# Side-chain swaps in a minibinder against a Rap1a immunity protein domain

The target was a Rap1a immunity protein domain-containing protein from Alphaproteobacteria, possibly represented here by a single domain.

Target sequence: MTVDTFLQKADALEKKGMMALFASDYKLLKSEVETASGQLREERLAAEKAGKRGAYCPPATPSLGSKELLASFRTLPPARRGIQVKDALRMLLARKYPCR

Starting minibinder, 94 residues: MSPRLREVLEEIAEFVRGKMGPPEGSFFILDAQARQLRIFERAIENEDDEALKNFLENFIRDLDNSGIDTAEAQRIKSLLEEGLARVRERMGLN

This is the structural model for those sequences.
Amino acid sequence: MTVDTFLQKADALEKKGMMALFASDYKLLKSEVETASGQLREERLAAEKAGKRGAYCPPATPSLGSKELLASFRTLPPARRGIQVKDALRMLLARKYPCR
Amino acid sequence: MSPRLREVLEEIAEFVRGKMGPPEGSFFILDAQARQLRIFERAIENEDDEALKNFLENFIRDLDNSGIDTAEAQRIKSLLEEGLARVRERMGLN
């Protein structure tokens, strides 16, 4: 999904309190981030196996809270929120875990 | 608190934690819900009956207002109602 759609759904969920945990959109957003994270991890491991540098260099156990993720996505101007969540997550992880 | 009350409260906490997913690795958590879970877990540890009562009442009210009637929602509502009744008994409210 696009960052714009992701943010619209995330804003609506935060208004639901604990009932957000039962909402289909919660499961959808959680799955979107988990899928994007998994795809980015596979891309990084494939690049490493090919002797190439990955897009980001995380520790063994990376961490990312929803507050940090949403804040990063909200820094995108509205005109640029048409990009996919995976691409925005790649940008976030490259800034959070730069390769040295 | 009684062993049964502790078991009920811990099962509720485990249900909520399971819905949010594991904290390890990359994952997405709603920060407000994570904070409310942490407050509830501390209230169990400290036997804070007022905090327990408030959490249980708010959850039941929100669940009732949602209109969600799945088997999962009926199960958690049953636990919430038992927990609330037992907490109120400890406080002398019943």

The site on the target comprised a largely helical stretch from Lys16 to Ser37, a loop from Thr61 to Gly65 and the helix following it, together with Phe6 and Leu93.

All structures and binding effects described here were computed, not measured. Each candidate was compared with the parent, the best design up to that point. Residues below belong to the binder unless marked as the target's.

## Candidate 1

The Ser26 to Ala variant brought no predicted gain or loss. The swap removed a hydroxyl from a loop, but neither version could be placed reliably on the target, so no contacts could be compared. The starting design remained the parent.

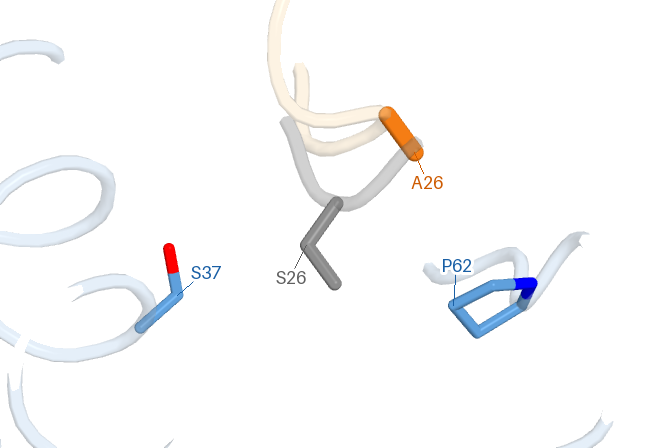
Ser26 to Ala near target Ser37 and Pro62, with the old side chain in gray, the new one in orange and target residues in blue. These views use one predicted model apiece and draw its polar contacts as dashes; the discussion ignores those that don't recur across predictions.

## Candidate 2

The predicted effect of Gly25 to Ile and Gln33 to Gly on binding was negative. Without a reliable complex for either design, the cause was uncertain, although isoleucine restricts a loop and glycine tends to destabilize a helix, here helix 2. Neither swap was kept.

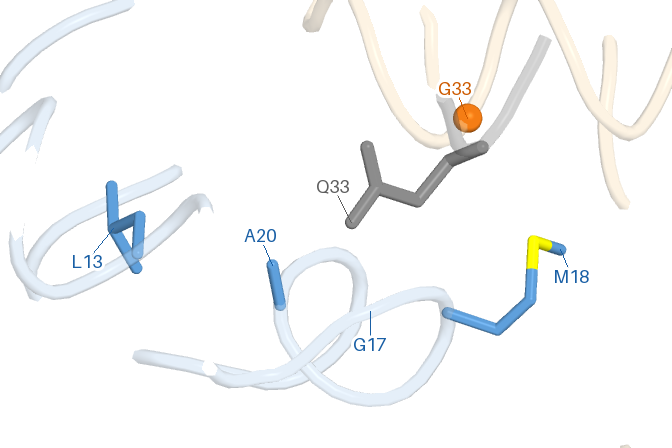
Gln33 to Gly near target Leu13, Gly17, Met18 and Ala20.

## Candidate 3

In the variant combining Phe15 to Trp, Ile29 to Lys, Leu63 to Tyr and Glu72 to Asp, the predicted interaction was greatly strengthened, and a defined complex emerged. Tyr63 in helix 3 rested against target Met19. Asp72 in helix 4 lay against target Phe22, which Trp15 in helix 1 grazed. Lys29 in the loop hydrogen-bonded to target Ser66 through its backbone.

Larger aromatic side chains may have suited the hydrophobic methionine and phenylalanine, but no swap could be credited alone. This candidate became the parent.

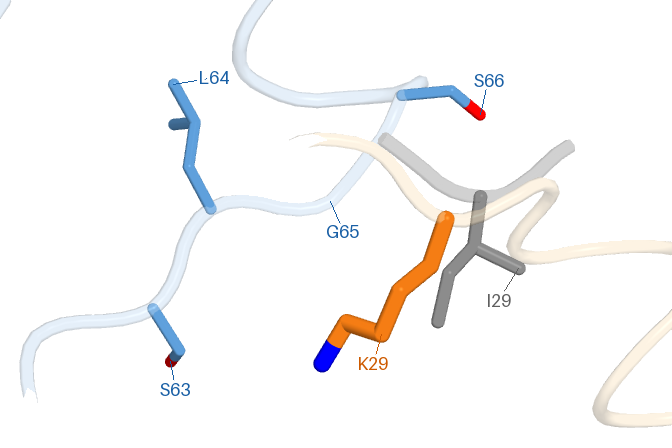
Ile29 to Lys beside target Ser63, Leu64, Gly65 and Ser66.

## Candidate 4

The variant with Lys29 to Glu, Phe59 to Tyr, Asp62 to Asn and Tyr63 to Phe was predicted to bind far worse and was dropped. It had no dependable placement. In the parent's helix 3, Phe59 had contacted target Met18, Met19 and Phe22, while Asp62 hydrogen-bonded to the backbone of target Met18. A hydroxyl in that nonpolar cluster, a weaker acceptor at position 62 or either remaining swap could have contributed.

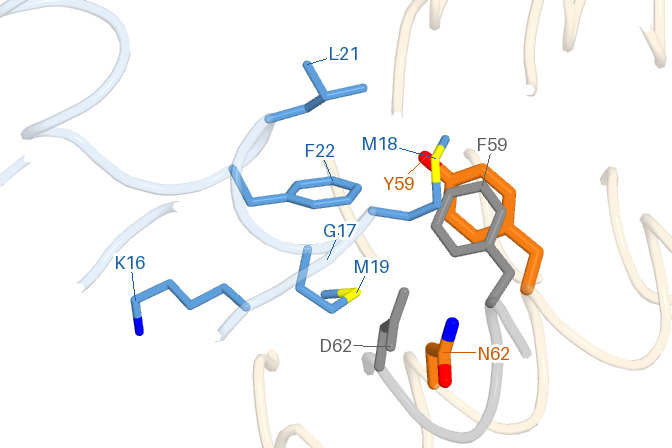
Phe59 to Tyr and Asp62 to Asn near target Gly17, Met18, Met19 and Phe22.

## Candidate 5

The computed effect of Phe27 to Arg and Asp62 to Met on binding was strongly negative. Phe27 in the loop had leaned on target Ser37, Pro62 and Leu93, whereas arginine only skimmed that area. Met62 touched target Lys16 and Gly17 but lacked aspartate's hydrogen bond to target Met18. Both swaps plausibly mismatched their surroundings, one adding charge to a mostly nonpolar surface and the other removing a polar partner. The parent was retained.

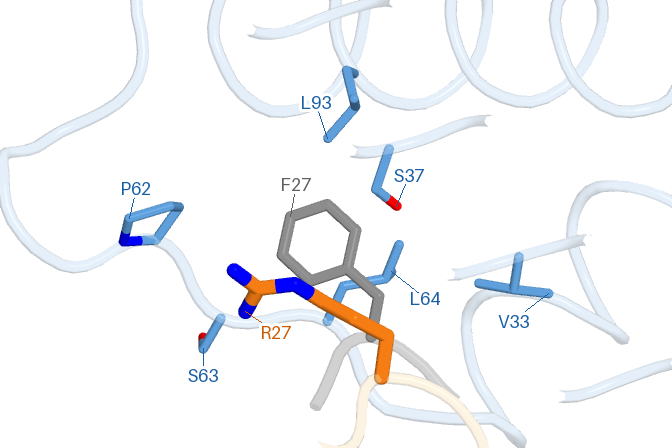
Phe27 to Arg near target Val33, Ser37, Pro62 and Leu93.

## Candidate 6

With Phe28 to Asp, Asp31 to Glu, Ala73 to Tyr and Ile76 to Met, the modelled interaction was severely weakened, leaving no reliable complex. Phe28 had projected from the loop into a pocket lined by target Phe6, Tyr26, Leu29, Lys30, Val33 and Ser66, where a carboxylate would probably be costly to bury. The other swaps may also have disturbed Asp31's hydrogen bonds to target Ser66 and Lys67, or the fit of helix 4 against target Phe22. None was carried forward.

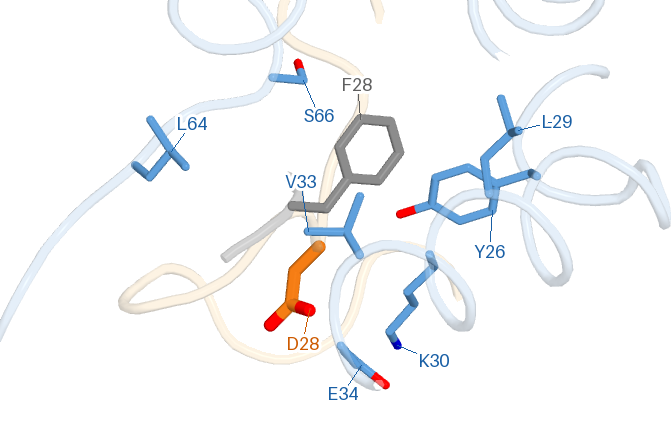
Phe28 to Asp among target Tyr26, Leu29, Lys30 and Val33.

## Candidate 7

The Phe27 to Tyr and Ile68 to Val variant was predicted to bind worse and was set aside. Tyr27 kept phenylalanine's contacts and added target Val33, Leu64 and Leu89. Val68, in the loop after helix 3, still met target Met19, Phe22 and Ala23. The contacts therefore did not explain the decline.

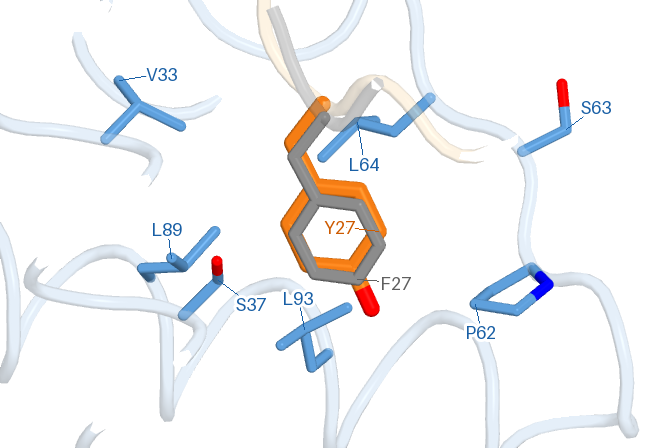
Phe27 to Tyr near target Val33, Pro62, Leu64, Leu89 and Leu93.

## Candidate 8

The predicted effect of Phe27 to Leu on binding was roughly neutral. Leucine stayed against target Ser37 and Pro62 and exchanged target Leu93 for Leu64. This suggested that the position could use nonpolar bulk without requiring an aromatic ring. The parent kept Phe27.

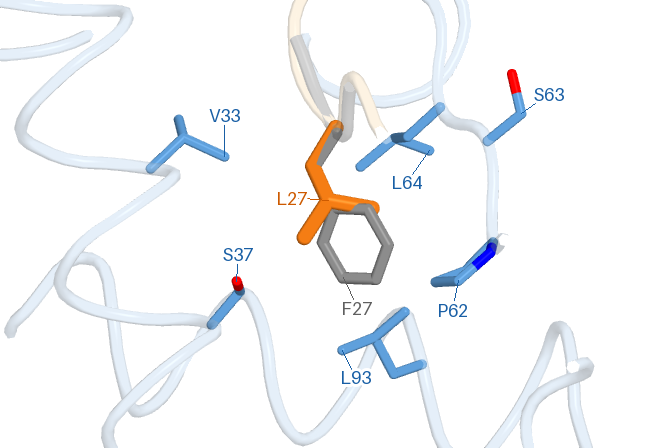
Phe27 to Leu near target Ser37, Pro62, Leu64 and Leu93.

## Candidate 9

In the Met20 to Leu and Lys29 to Ile variant, the computed interaction was strengthened. Leu20 in helix 1 preserved methionine's contact with target Leu21 and its backbone hydrogen bond to target Lys30. Ile29, the starting residue, kept the bonds to target Ser66, and both it and Ser26 gained backbone pairing with target Leu64.

Because β-branched residues favor extended conformations, isoleucine may have helped align the two loops, although its effect was not isolated. Both swaps entered the parent.

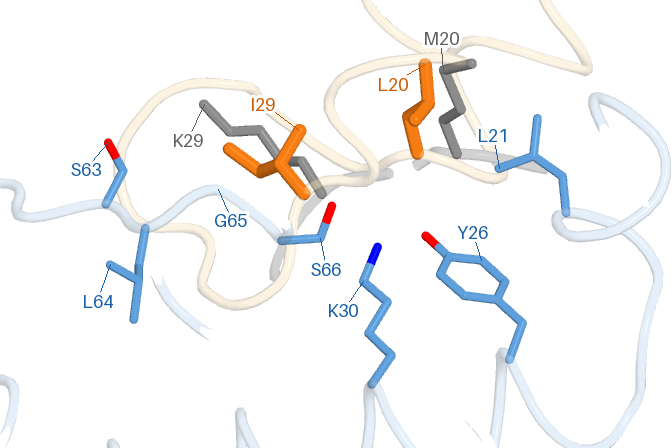
Lys29 to Ile and Met20 to Leu with target Leu21, Lys30, Leu64 and Ser66.

## Candidate 10

The Phe28 to Val and Ile68 to Val variant was predicted to bind far worse and was discarded. It could not be positioned with confidence. Phe28 had filled its pocket as far as target Leu69 and Leu70, while Ile68 touched target Met19 and Ala23. Since Val68 had allowed a defined complex in candidate 7, the likelier cause was Val28, nonpolar but presumably too small for the pocket.

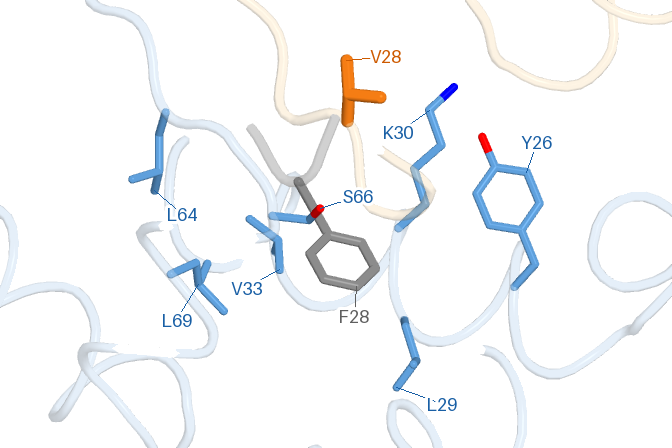
Phe28 to Val among target Tyr26, Leu29, Val33 and Leu69.

## Candidate 11

The modelled effect of Lys19 to Leu, Phe55 to Leu, Phe59 to Leu and Asp62 to Gln on binding was strongly negative. Leu19 in helix 1 maintained contact with target Leu21 and Phe22. In helix 3, however, Leu55 lost target Met18, Leu59 lost target Met19 and Phe22, and Gln62 lost target Gly17 while keeping the hydrogen bond to target Met18. Thinner coverage of this hydrophobic patch was a plausible cause. The parent stood.

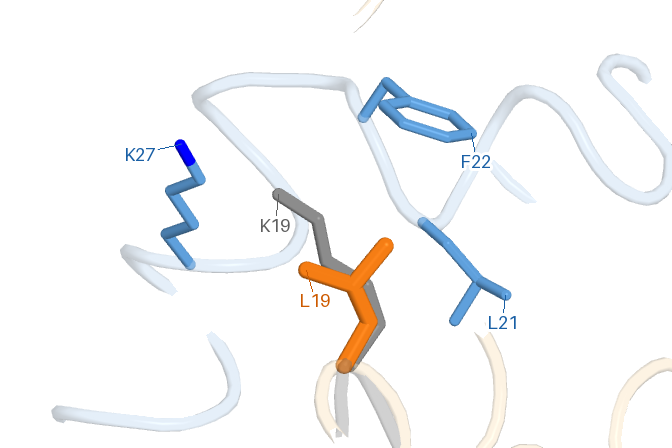
Lys19 to Leu near target Leu21, Phe22 and Lys27.

## Candidate 12

With Lys19 to Leu alone, the predicted interaction was strengthened. Lysine had lain against target Leu21 and Phe22, with its positive charge close to target Lys27. Leucine kept that packing and the backbone hydrogen bond to target Tyr26, while presumably relieving the repulsion. The backbones of Phe27 and Phe28 also gained hydrogen bonds to target Glu34 and Lys30, respectively.

This candidate became the parent, and its result implicated the helix 3 swaps, as a group, in the decline of candidate 11.

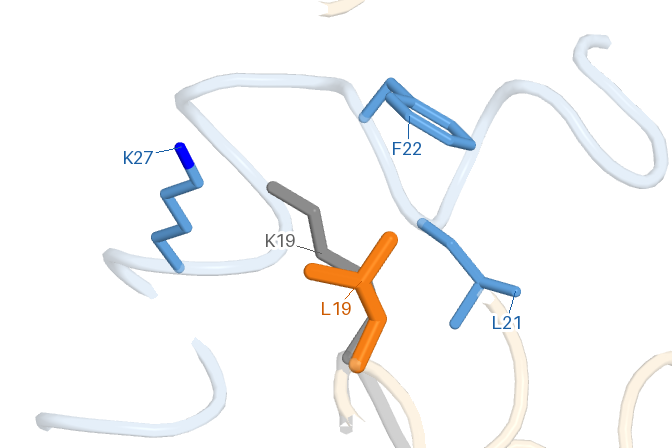
Lys19 to Leu beside target Leu21, Phe22 and Lys27.

## Candidate 13

The Phe27 to Ser and Tyr63 to Trp variant was predicted to bind far worse and was dropped. Ser27 hydrogen-bonded to target Glu34 but gave up the ring's packing against target Val33, Ser37, Pro62 and Leu64. Its neighbors Ser26 and Phe28 also lost their backbone pairing with target Leu64. Trp63 kept target Met19 and added Phe22, so the loss of bulk at position 27 seemed the more probable cause.

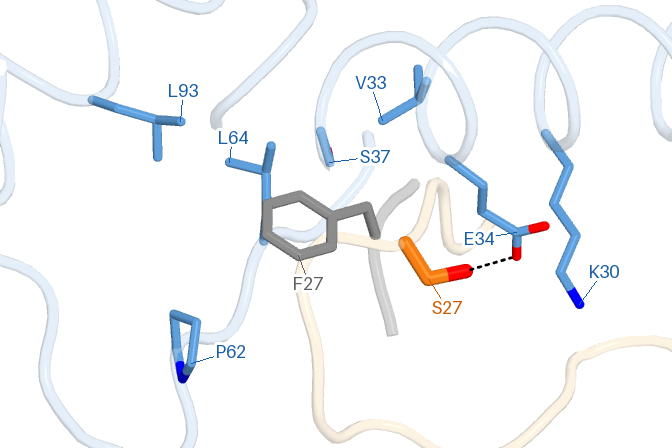
Phe27 to Ser near target Val33, Glu34, Ser37, Pro62 and Leu64.

## Candidate 14

The computed effect of Gly25 to His, Asp31 to His, Gln33 to Asn and Asp62 to Val on binding was sharply negative, and no trustworthy complex remained. All four original residues had hydrogen-bonded to the target's backbone: Gly25 at target Pro62, Asp31 at target Ser66 and Lys67, Gln33 at target Gly17, and Asp62 at target Met18. Such bonds depend on precise reach and orientation, which these swaps probably disrupted. The parent was unchanged.

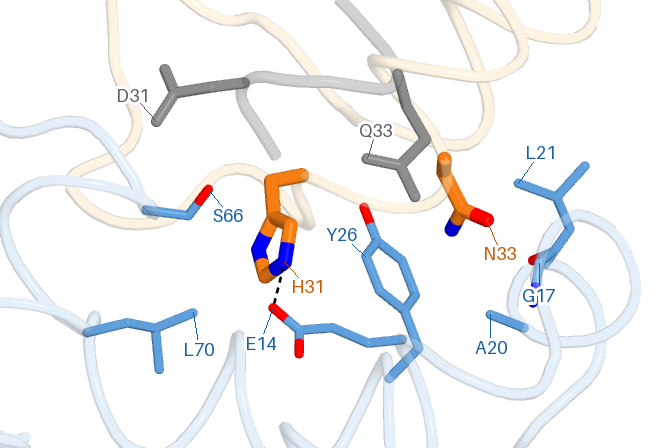
Gln33 to Asn and Asp31 to His with target Gly17, Leu21, Tyr26 and Ser66.

## Candidate 15

In the variant carrying Leu19 to Phe, Gly25 to Ser, Phe27 to Ala and Leu30 to Tyr, the modelled interaction was greatly weakened. Phe19 retained leucine's contacts and also touched target Lys27. In the loop, Ser25 lost the backbone bond to target Pro62, Ala27 scarcely reached the surface, and Tyr30 traded target Leu21 for Ser66. Backbone pairing with target Leu64 also diminished, suggesting that the loop had loosened. No swap was adopted.

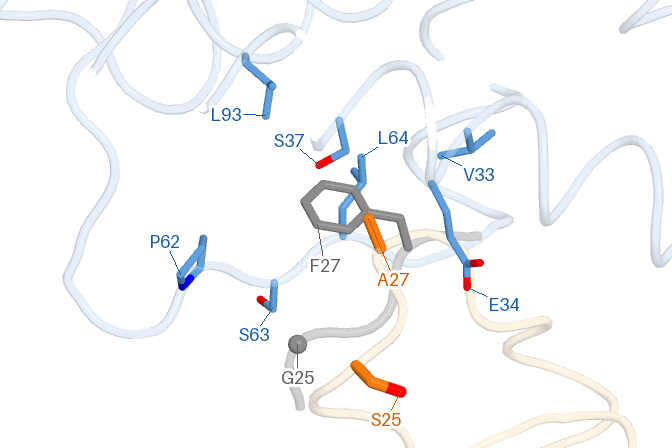
Phe27 to Ala and Gly25 to Ser near target Val33, Glu34, Pro62 and Leu64.

## Candidate 16

The variant with Trp15 to Leu, Ser26 to Tyr, Ile29 to His and Leu30 to Met was predicted to bind worse and was not kept. Leu15 still met target Phe22, and Met30 still met target Leu21 and Tyr26. The binder's new Tyr26 lay against target Glu34, but both it and His29 lacked their predecessors' backbone bonds to target Leu64. Poorer pairing between the loops was again a reasonable explanation.

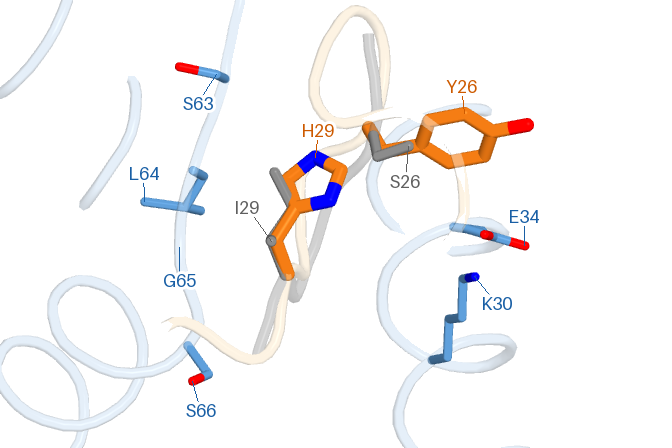
Ile29 to His and Ser26 to Tyr near target Glu34, Leu64 and Ser66.

## Best design and interface preferences

Candidate 12 was the best design overall, with a confidently modelled interface and far better predicted binding than the start. Its net swaps were Phe15 to Trp, Lys19 to Leu, Met20 to Leu, Leu63 to Tyr and Glu72 to Asp.

Final sequence: MSPRLREVLEEIAEWVRGLLGPPEGSFFILDAQARQLRIFERAIENEDDEALKNFLENFIRDYDNSGIDTADAQRIKSLLEEGLARVRERMGLN

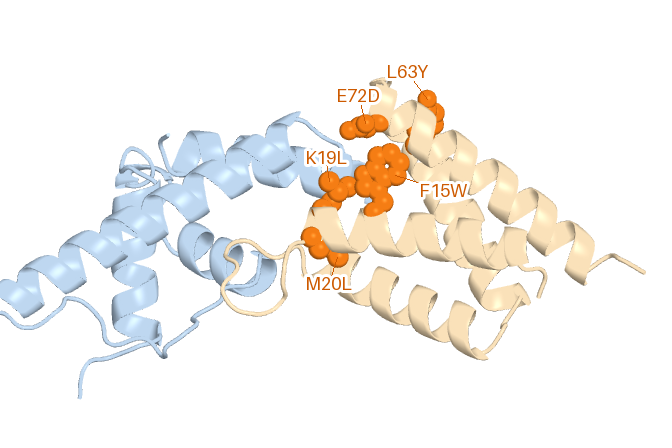
The final complex, with the target in pale blue, the binder in pale orange and side chains that differ from the start as orange spheres.

The predictions favored a binder that engaged two regions. In the first, residues 25 to 29 paired their backbone with target Pro62, Leu64 and Ser66, while Phe28 filled a largely hydrophobic pocket. Position 27 suited a bulky nonpolar side chain, with phenylalanine and leucine about equal. The best loop also had glycine at 25, a small residue at 26 and isoleucine at 29.

In the second region, target Met18, Met19, Leu21 and Phe22 were covered by aromatic residues at binder positions 15, 55, 59 and 63 and aliphatic ones at 16, 19, 20, 30, 68 and 76. Asp31, Gln33 and Asp62 complemented this packing with hydrogen bonds to the target's backbone.

The clearest feature to avoid, supported by a single swap, was lysine at position 19 beside target Lys27. Less directly, through combined swaps, the predictions disfavored small or charged residues at 27 and 28, smaller side chains at 55 and 59, replacement of the aspartates at 31 and 62, and changes that cost the loop its backbone pairing with target Leu64.